User: What is the target?

Model: It is a DUF2795 domain-containing protein from Micromonospora, possibly just one domain of it.

User: Where does the binder, a nanobody, sit on it? Here are the sequences.

Target: MATLVRQATPTSAHPPPTRAEKTLMTVTRTELAVHVEAAFTTGPATRDRILAHAAGSHARPEIIAVLQALPDKPYPTIRNLWYELGHVPIGS

Starting nanobody: EVQLAESGGGLVEPGGSLRLSCAASGRITSNNPLGWGRQAPGKQRELVATIFSGGFTLYVDSVKGRFTISRDNAKNTVYLQMNSLKPEDTAVYYCNAYTLLGGGSLLESWGQGTQVTVSS

Model: The site includes the target's strand from Glu21 to Thr26 and a helical face around Pro61 to Gln68. Numbering is sequential along each chain, with no antibody scheme. All structures and binding effects here are predictions, presumably reasonable but not measured. Each candidate is compared with the reference, the best design so far.

User: What does p.Gly104Ala do in CDR3?

Model: Gly104 makes a backbone hydrogen bond with target Val27. Predicted affinity decreases sharply, and no reliable pose emerges. The loop may need glycine's flexibility or small size here.

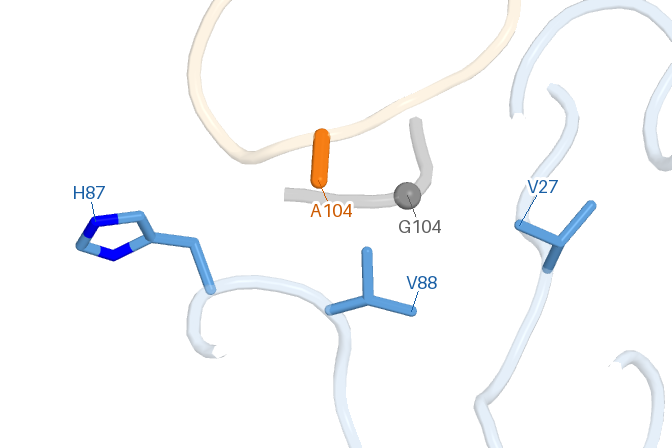
The p.Gly104Ala edit is laid onto the earlier pose near target Val27, His87 and Val88, with the old residue gray, the new orange and the target's residues blue. Throughout, dashed lines are the polar contacts of just the one model drawn; the discussion ignores those that don't recur across predictions.

User: And p.Tyr98Arg, also in CDR3?

Model: Tyr98 rests against target Pro61 and Glu62. The predicted effect is strongly negative, leaving the binder's placement uncertain. A flexible, charged chain probably replaces the flat ring poorly.

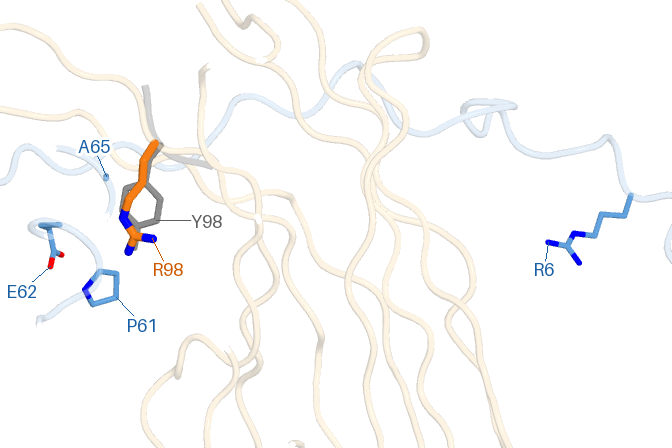
Binder p.Tyr98Arg is shown with target Arg6, Pro61, Glu62 and Ala65.

User: What about p.Leu107Arg?

Model: This CDR3 leucine lies against target Lys22. Predicted affinity falls steeply, with no dependable pose. Leucine can cover the lysine's hydrocarbon stem, whereas arginine may repel its charge.

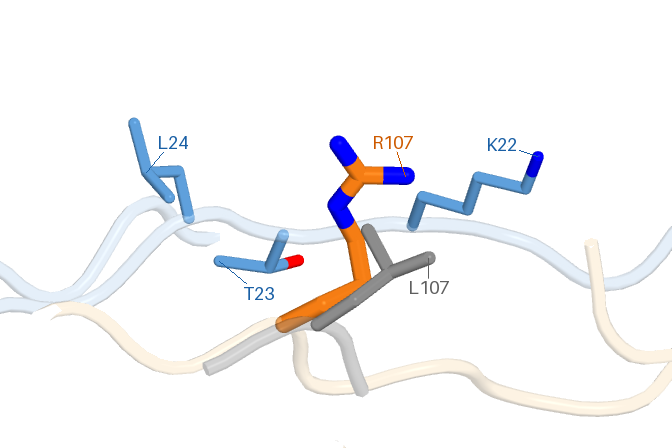
Binder p.Leu107Arg appears beside target Lys22, Thr23 and Leu24.

User: How does p.Leu101Val fare?

Model: Leu101, in CDR3, only grazes target Leu24. The predicted effect is very negative, and the complex cannot be placed with confidence. So slight a contact doesn't explain the loss.

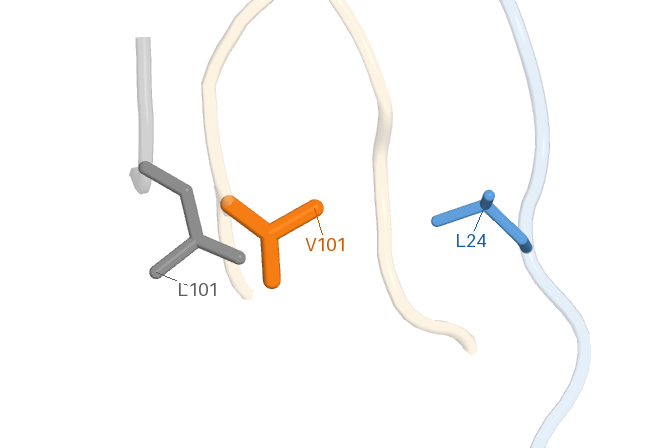
Binder p.Leu101Val is drawn with target Leu24.

User: What happens with p.Ser109Val?

Model: Ser109, late in CDR3, brushes target Ala20, Glu21 and Lys22. Predicted affinity decreases. Valine presses on Lys22, while binder Leu58 loses target Pro61. A branched side chain may disturb how the binder sits.

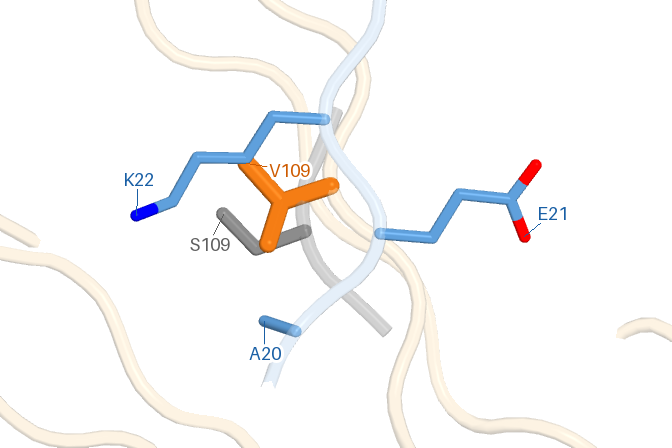
Binder p.Ser109Val is shown near target Ala20, Glu21 and Lys22.

User: And p.Leu106Phe?

Model: Leu106 in CDR3 has a backbone hydrogen bond to target Met25 and leans on Glu62. Predicted affinity increases, making this the reference. Phenylalanine keeps both contacts and adds target Val27, Ala65 and Val66, although binder Leu100 loses Ala65. The ring seems to fill a hydrophobic space between strand and helix.

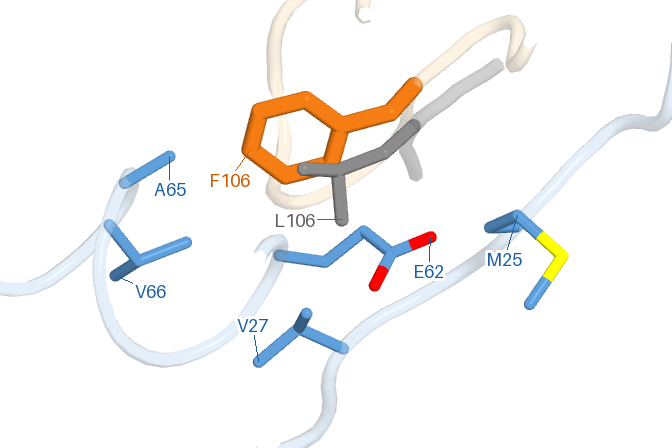
Binder p.Leu106Phe appears among target Met25, Val27, Glu62, Ala65 and Val66.

User: What does p.Pro33Trp do?

Model: Pro33 in CDR1 has only faint contact with target Ala65. A large decrease in affinity is predicted, without a trustworthy pose. Tryptophan may be too bulky, or the loop may rely on proline's rigidity.

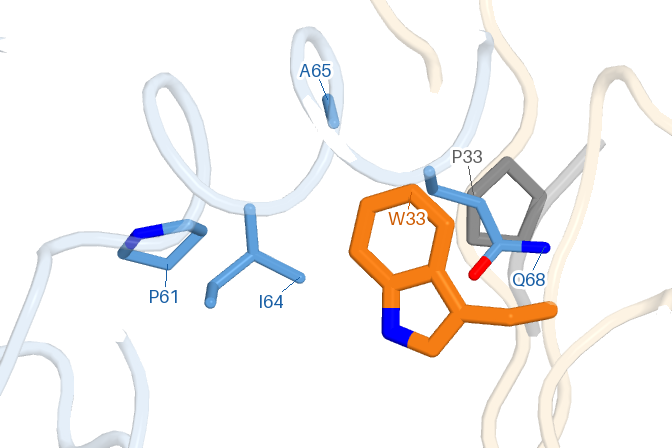
Binder p.Pro33Trp is drawn with target Pro61, Ile64, Ala65 and Gln68.

User: What about p.Ser105Thr?

Model: This CDR3 serine skims target Leu24, Met25 and Thr26. The predicted effect is positive, so the reference now carries p.Ser105Thr/p.Leu106Phe. The pose shifts, and threonine forms a hydrogen bond to target Thr26. Its branching, well suited to strands, may help orient the hydroxyl.

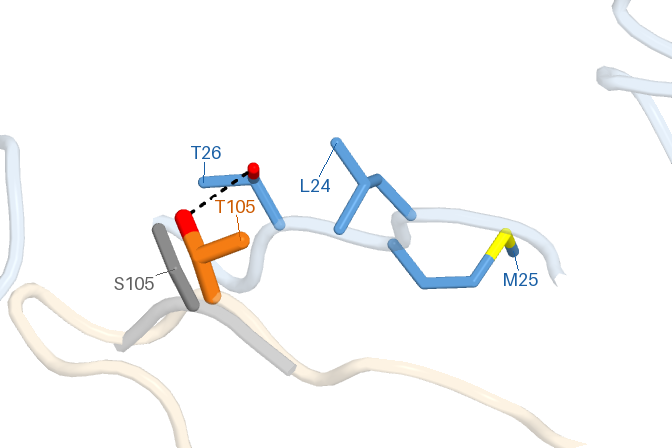
Binder p.Ser105Thr is shown beside target Leu24, Met25 and Thr26.

User: How does p.Glu108Asp compare?

Model: Glu108 in CDR3 pairs its backbone with target Thr23, and its charge lies near the similarly negative target Glu62. Predicted affinity is essentially unchanged, and the reference stays. Aspartate contacts target Met25 but keeps both the backbone bond and the like-charge pairing, which may be why little changes.

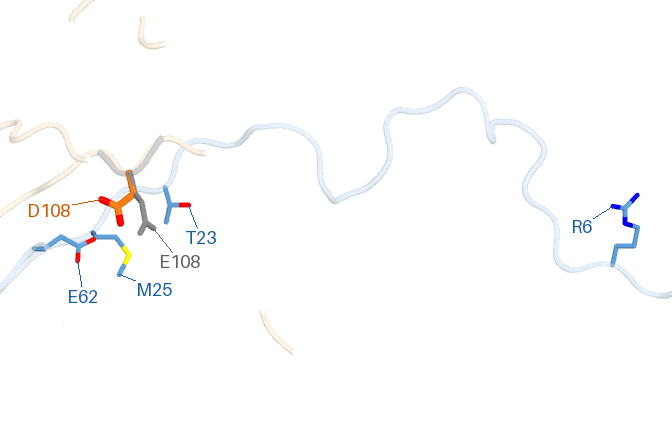
Binder p.Glu108Asp appears with target Arg6, Thr23, Met25 and Glu62.

User: And p.Gly104Asp?

Model: Gly104 still bonds through its backbone to target Val27. The predicted effect is strongly negative, with no credible pose. Together with the alanine result, this suggests there is little tolerance for a side chain here.

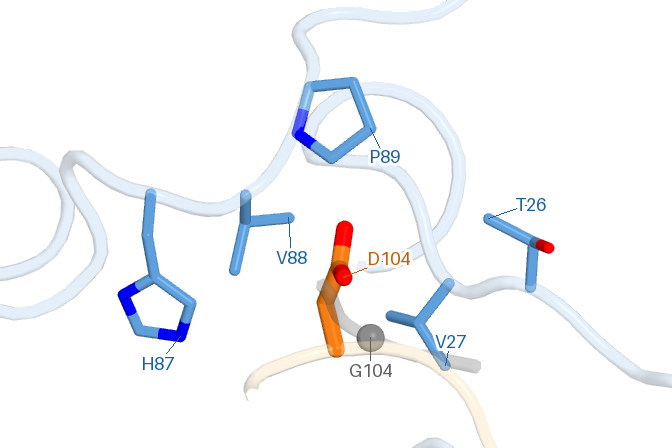
Binder p.Gly104Asp is drawn near target Thr26, Val27, His87, Val88 and Pro89.

User: What happens in CDR2 with p.Leu58Glu?

Model: Binder Leu58 sits against target Ala55. Predicted affinity decreases greatly. The binder shifts, and glutamate meets target Ile64 instead. Putting a charge against this nonpolar helical surface is probably costly.

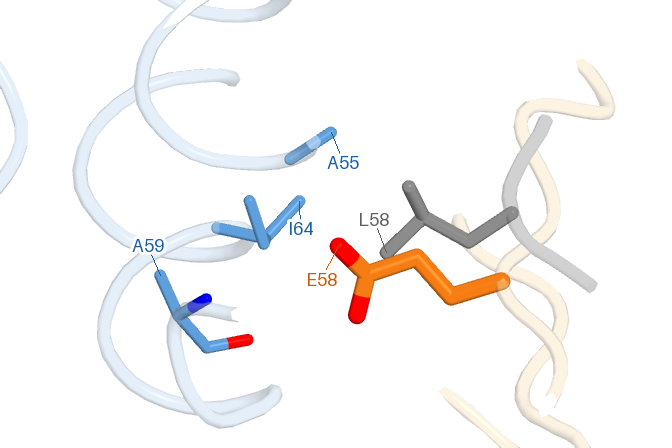
Binder p.Leu58Glu is shown with target Ala55, Ala59 and Ile64.

User: What about p.Leu101Phe?

Model: Leu101 remains at the fringe of target Leu24. The predicted effect is negative, even though the ring and binder Thr105 both now contact Leu24. With valine also disfavored, leucine's shape may suit the loop itself, but the contacts don't settle it.

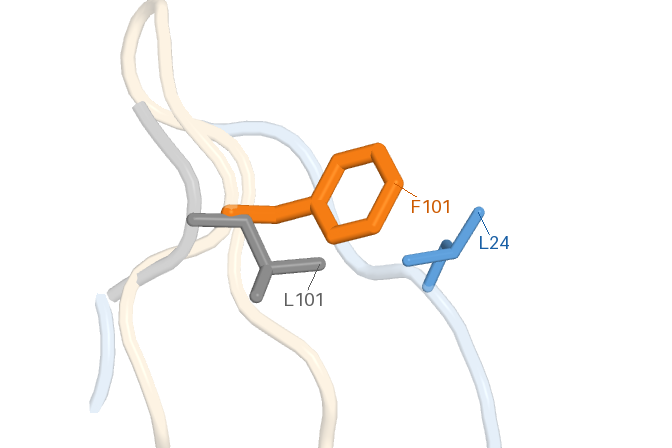
Binder p.Leu101Phe appears next to target Leu24.

User: And p.Ser109Ile?

Model: Ser109 lightly touches target Glu21 and Lys22. Predicted affinity decreases. Isoleucine lies against Lys22, as valine does, so this spot seems to prefer small, polar serine to a branched hydrophobic residue.

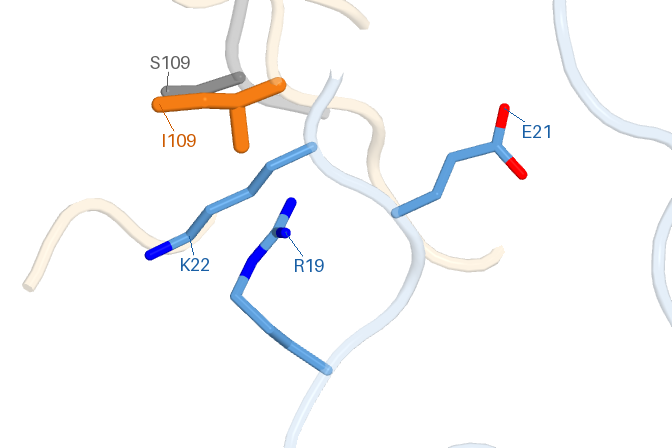
Binder p.Ser109Ile is drawn with target Arg19, Glu21 and Lys22.

User: How does p.Gly103Leu fare?

Model: Gly103 in CDR3 just reaches target Thr26, Val27, His87, Val88 and Pro89. The predicted effect is about neutral, so the edit isn't kept. Leucine settles against His87, suggesting there is room here but little to gain from that contact.

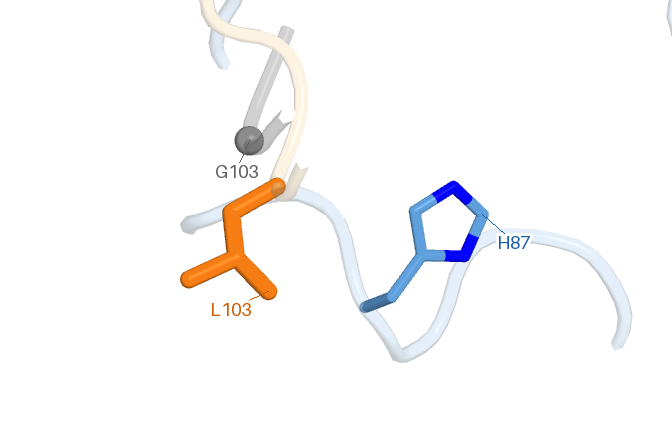
Binder p.Gly103Leu is shown against target His87.

User: What does p.Tyr98Arg do on the current reference?

Model: Tyr98 still covers target Pro61 and Glu62. Again, predicted affinity decreases sharply. Arginine keeps both contacts and forms a salt bridge with Glu62, but binder Thr50 loses target Pro61 and binder Leu58 loses target Ala55. The charge pair apparently cannot make up for poorer packing along the helical face.

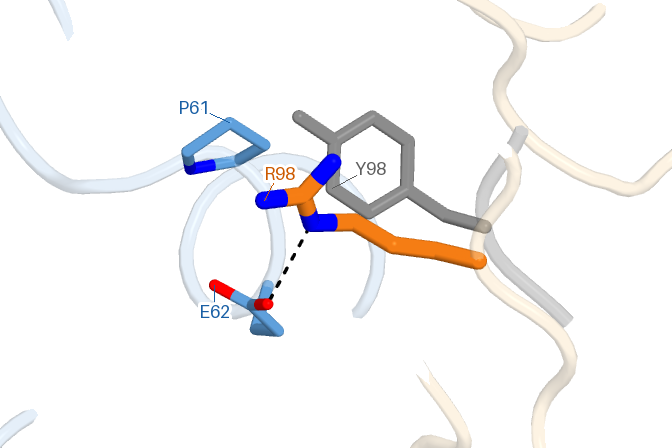
Binder p.Tyr98Arg appears with target Pro61 and Glu62.

User: And p.Tyr98Val?

Model: This removes the same ring from target Pro61 and Glu62. The predicted effect is heavily negative, and the pose is unresolved. Neither a small hydrophobic side chain nor a long charged one seems to substitute for the aromatic surface.

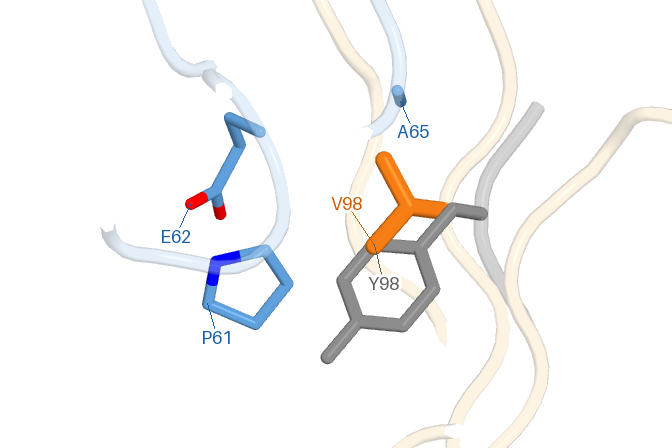
Binder p.Tyr98Val is drawn near target Pro61, Glu62 and Ala65.

User: What about reverting with p.Phe106Leu?

Model: Phe106 bonds through its backbone to target Met25 and contacts Val27, Glu62, Ala65 and Val66. Predicted affinity drops steeply. Leucine retains only Met25 and Glu62, and the pose moves. Binder Leu100 regains target Ala65, but binder Thr105 loses its bond to target Thr26. The ring probably helps hold the threonine in place.

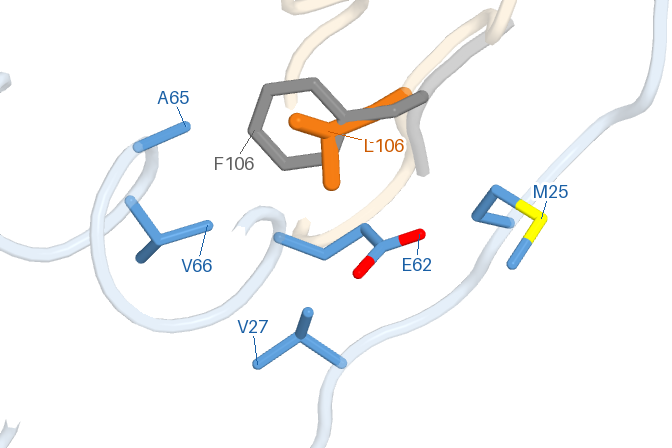
Binder p.Phe106Leu is shown among target Met25, Val27, Glu62, Ala65 and Val66.

User: What happens with p.Ser53Arg?

Model: Ser53 in CDR2 makes a hydrogen bond from its backbone to target Gln68. Predicted affinity increases, and this becomes the reference. Arginine keeps that bond and adds one to the backbone of Gln68. Its reach likely allows this, outweighing the nearby positive charge of target Arg47.

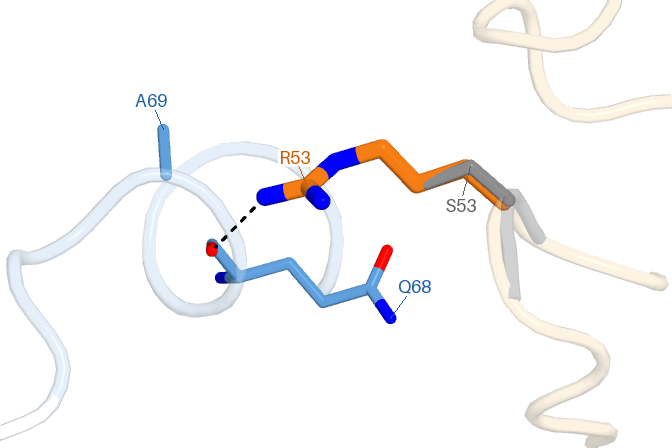
Binder p.Ser53Arg appears near target Gln68 and Ala69, with the old binder laid onto the new pose.

User: Which design is best overall?

Model: The one carrying p.Ser53Arg/p.Ser105Thr/p.Leu106Phe. Its predicted affinity is far above the starting design's, and its interface is modelled with confidence.

Final nanobody: EVQLAESGGGLVEPGGSLRLSCAASGRITSNNPLGWGRQAPGKQRELVATIFRGGFTLYVDSVKGRFTISRDNAKNTVYLQMNSLKPEDTAVYYCNAYTLLGGGTFLESWGQGTQVTVSS

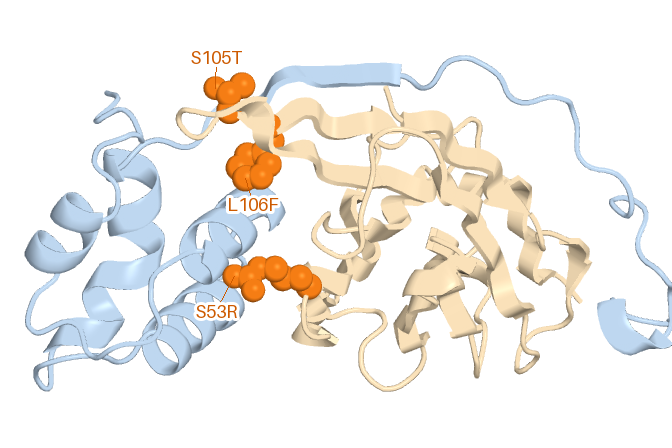
The whole final complex is shown with the target pale blue, the binder pale orange and the side chains that differ from the start as orange spheres.

User: What does this target want from a binder?

Model: The predictions favor a binder that pairs with the strand and covers the adjacent helix. Binder Gly104, Phe106, Glu108 and Trp110 make backbone bonds to target Val27, Met25, Thr23 and Glu21, respectively. Along that stretch, they favor glycine at binder position 104, threonine at 105 facing target Thr26, an aromatic ring at 106 between strand and helix, and leucine at 107 against target Lys22.

On the helical face, they favor binder Tyr98 over target Pro61 and Glu62, nonpolar Leu58 against target Ala55, and a long hydrogen-bond donor at binder position 53 reaching target Gln68. Binder Phe52 and Phe56 also cover this face, and binder Glu1 and Arg45 form salt bridges with target Lys22 and Glu21, though no candidate tests these.

The predictions disfavor a side chain at binder position 104, arginine at 98 or 107, valine at 98, glutamate at 58, tryptophan at 33, branched hydrophobic residues at 109, and valine or phenylalanine at 101. Leucine at 103 and aspartate at 108 appear tolerated, with no predicted gain.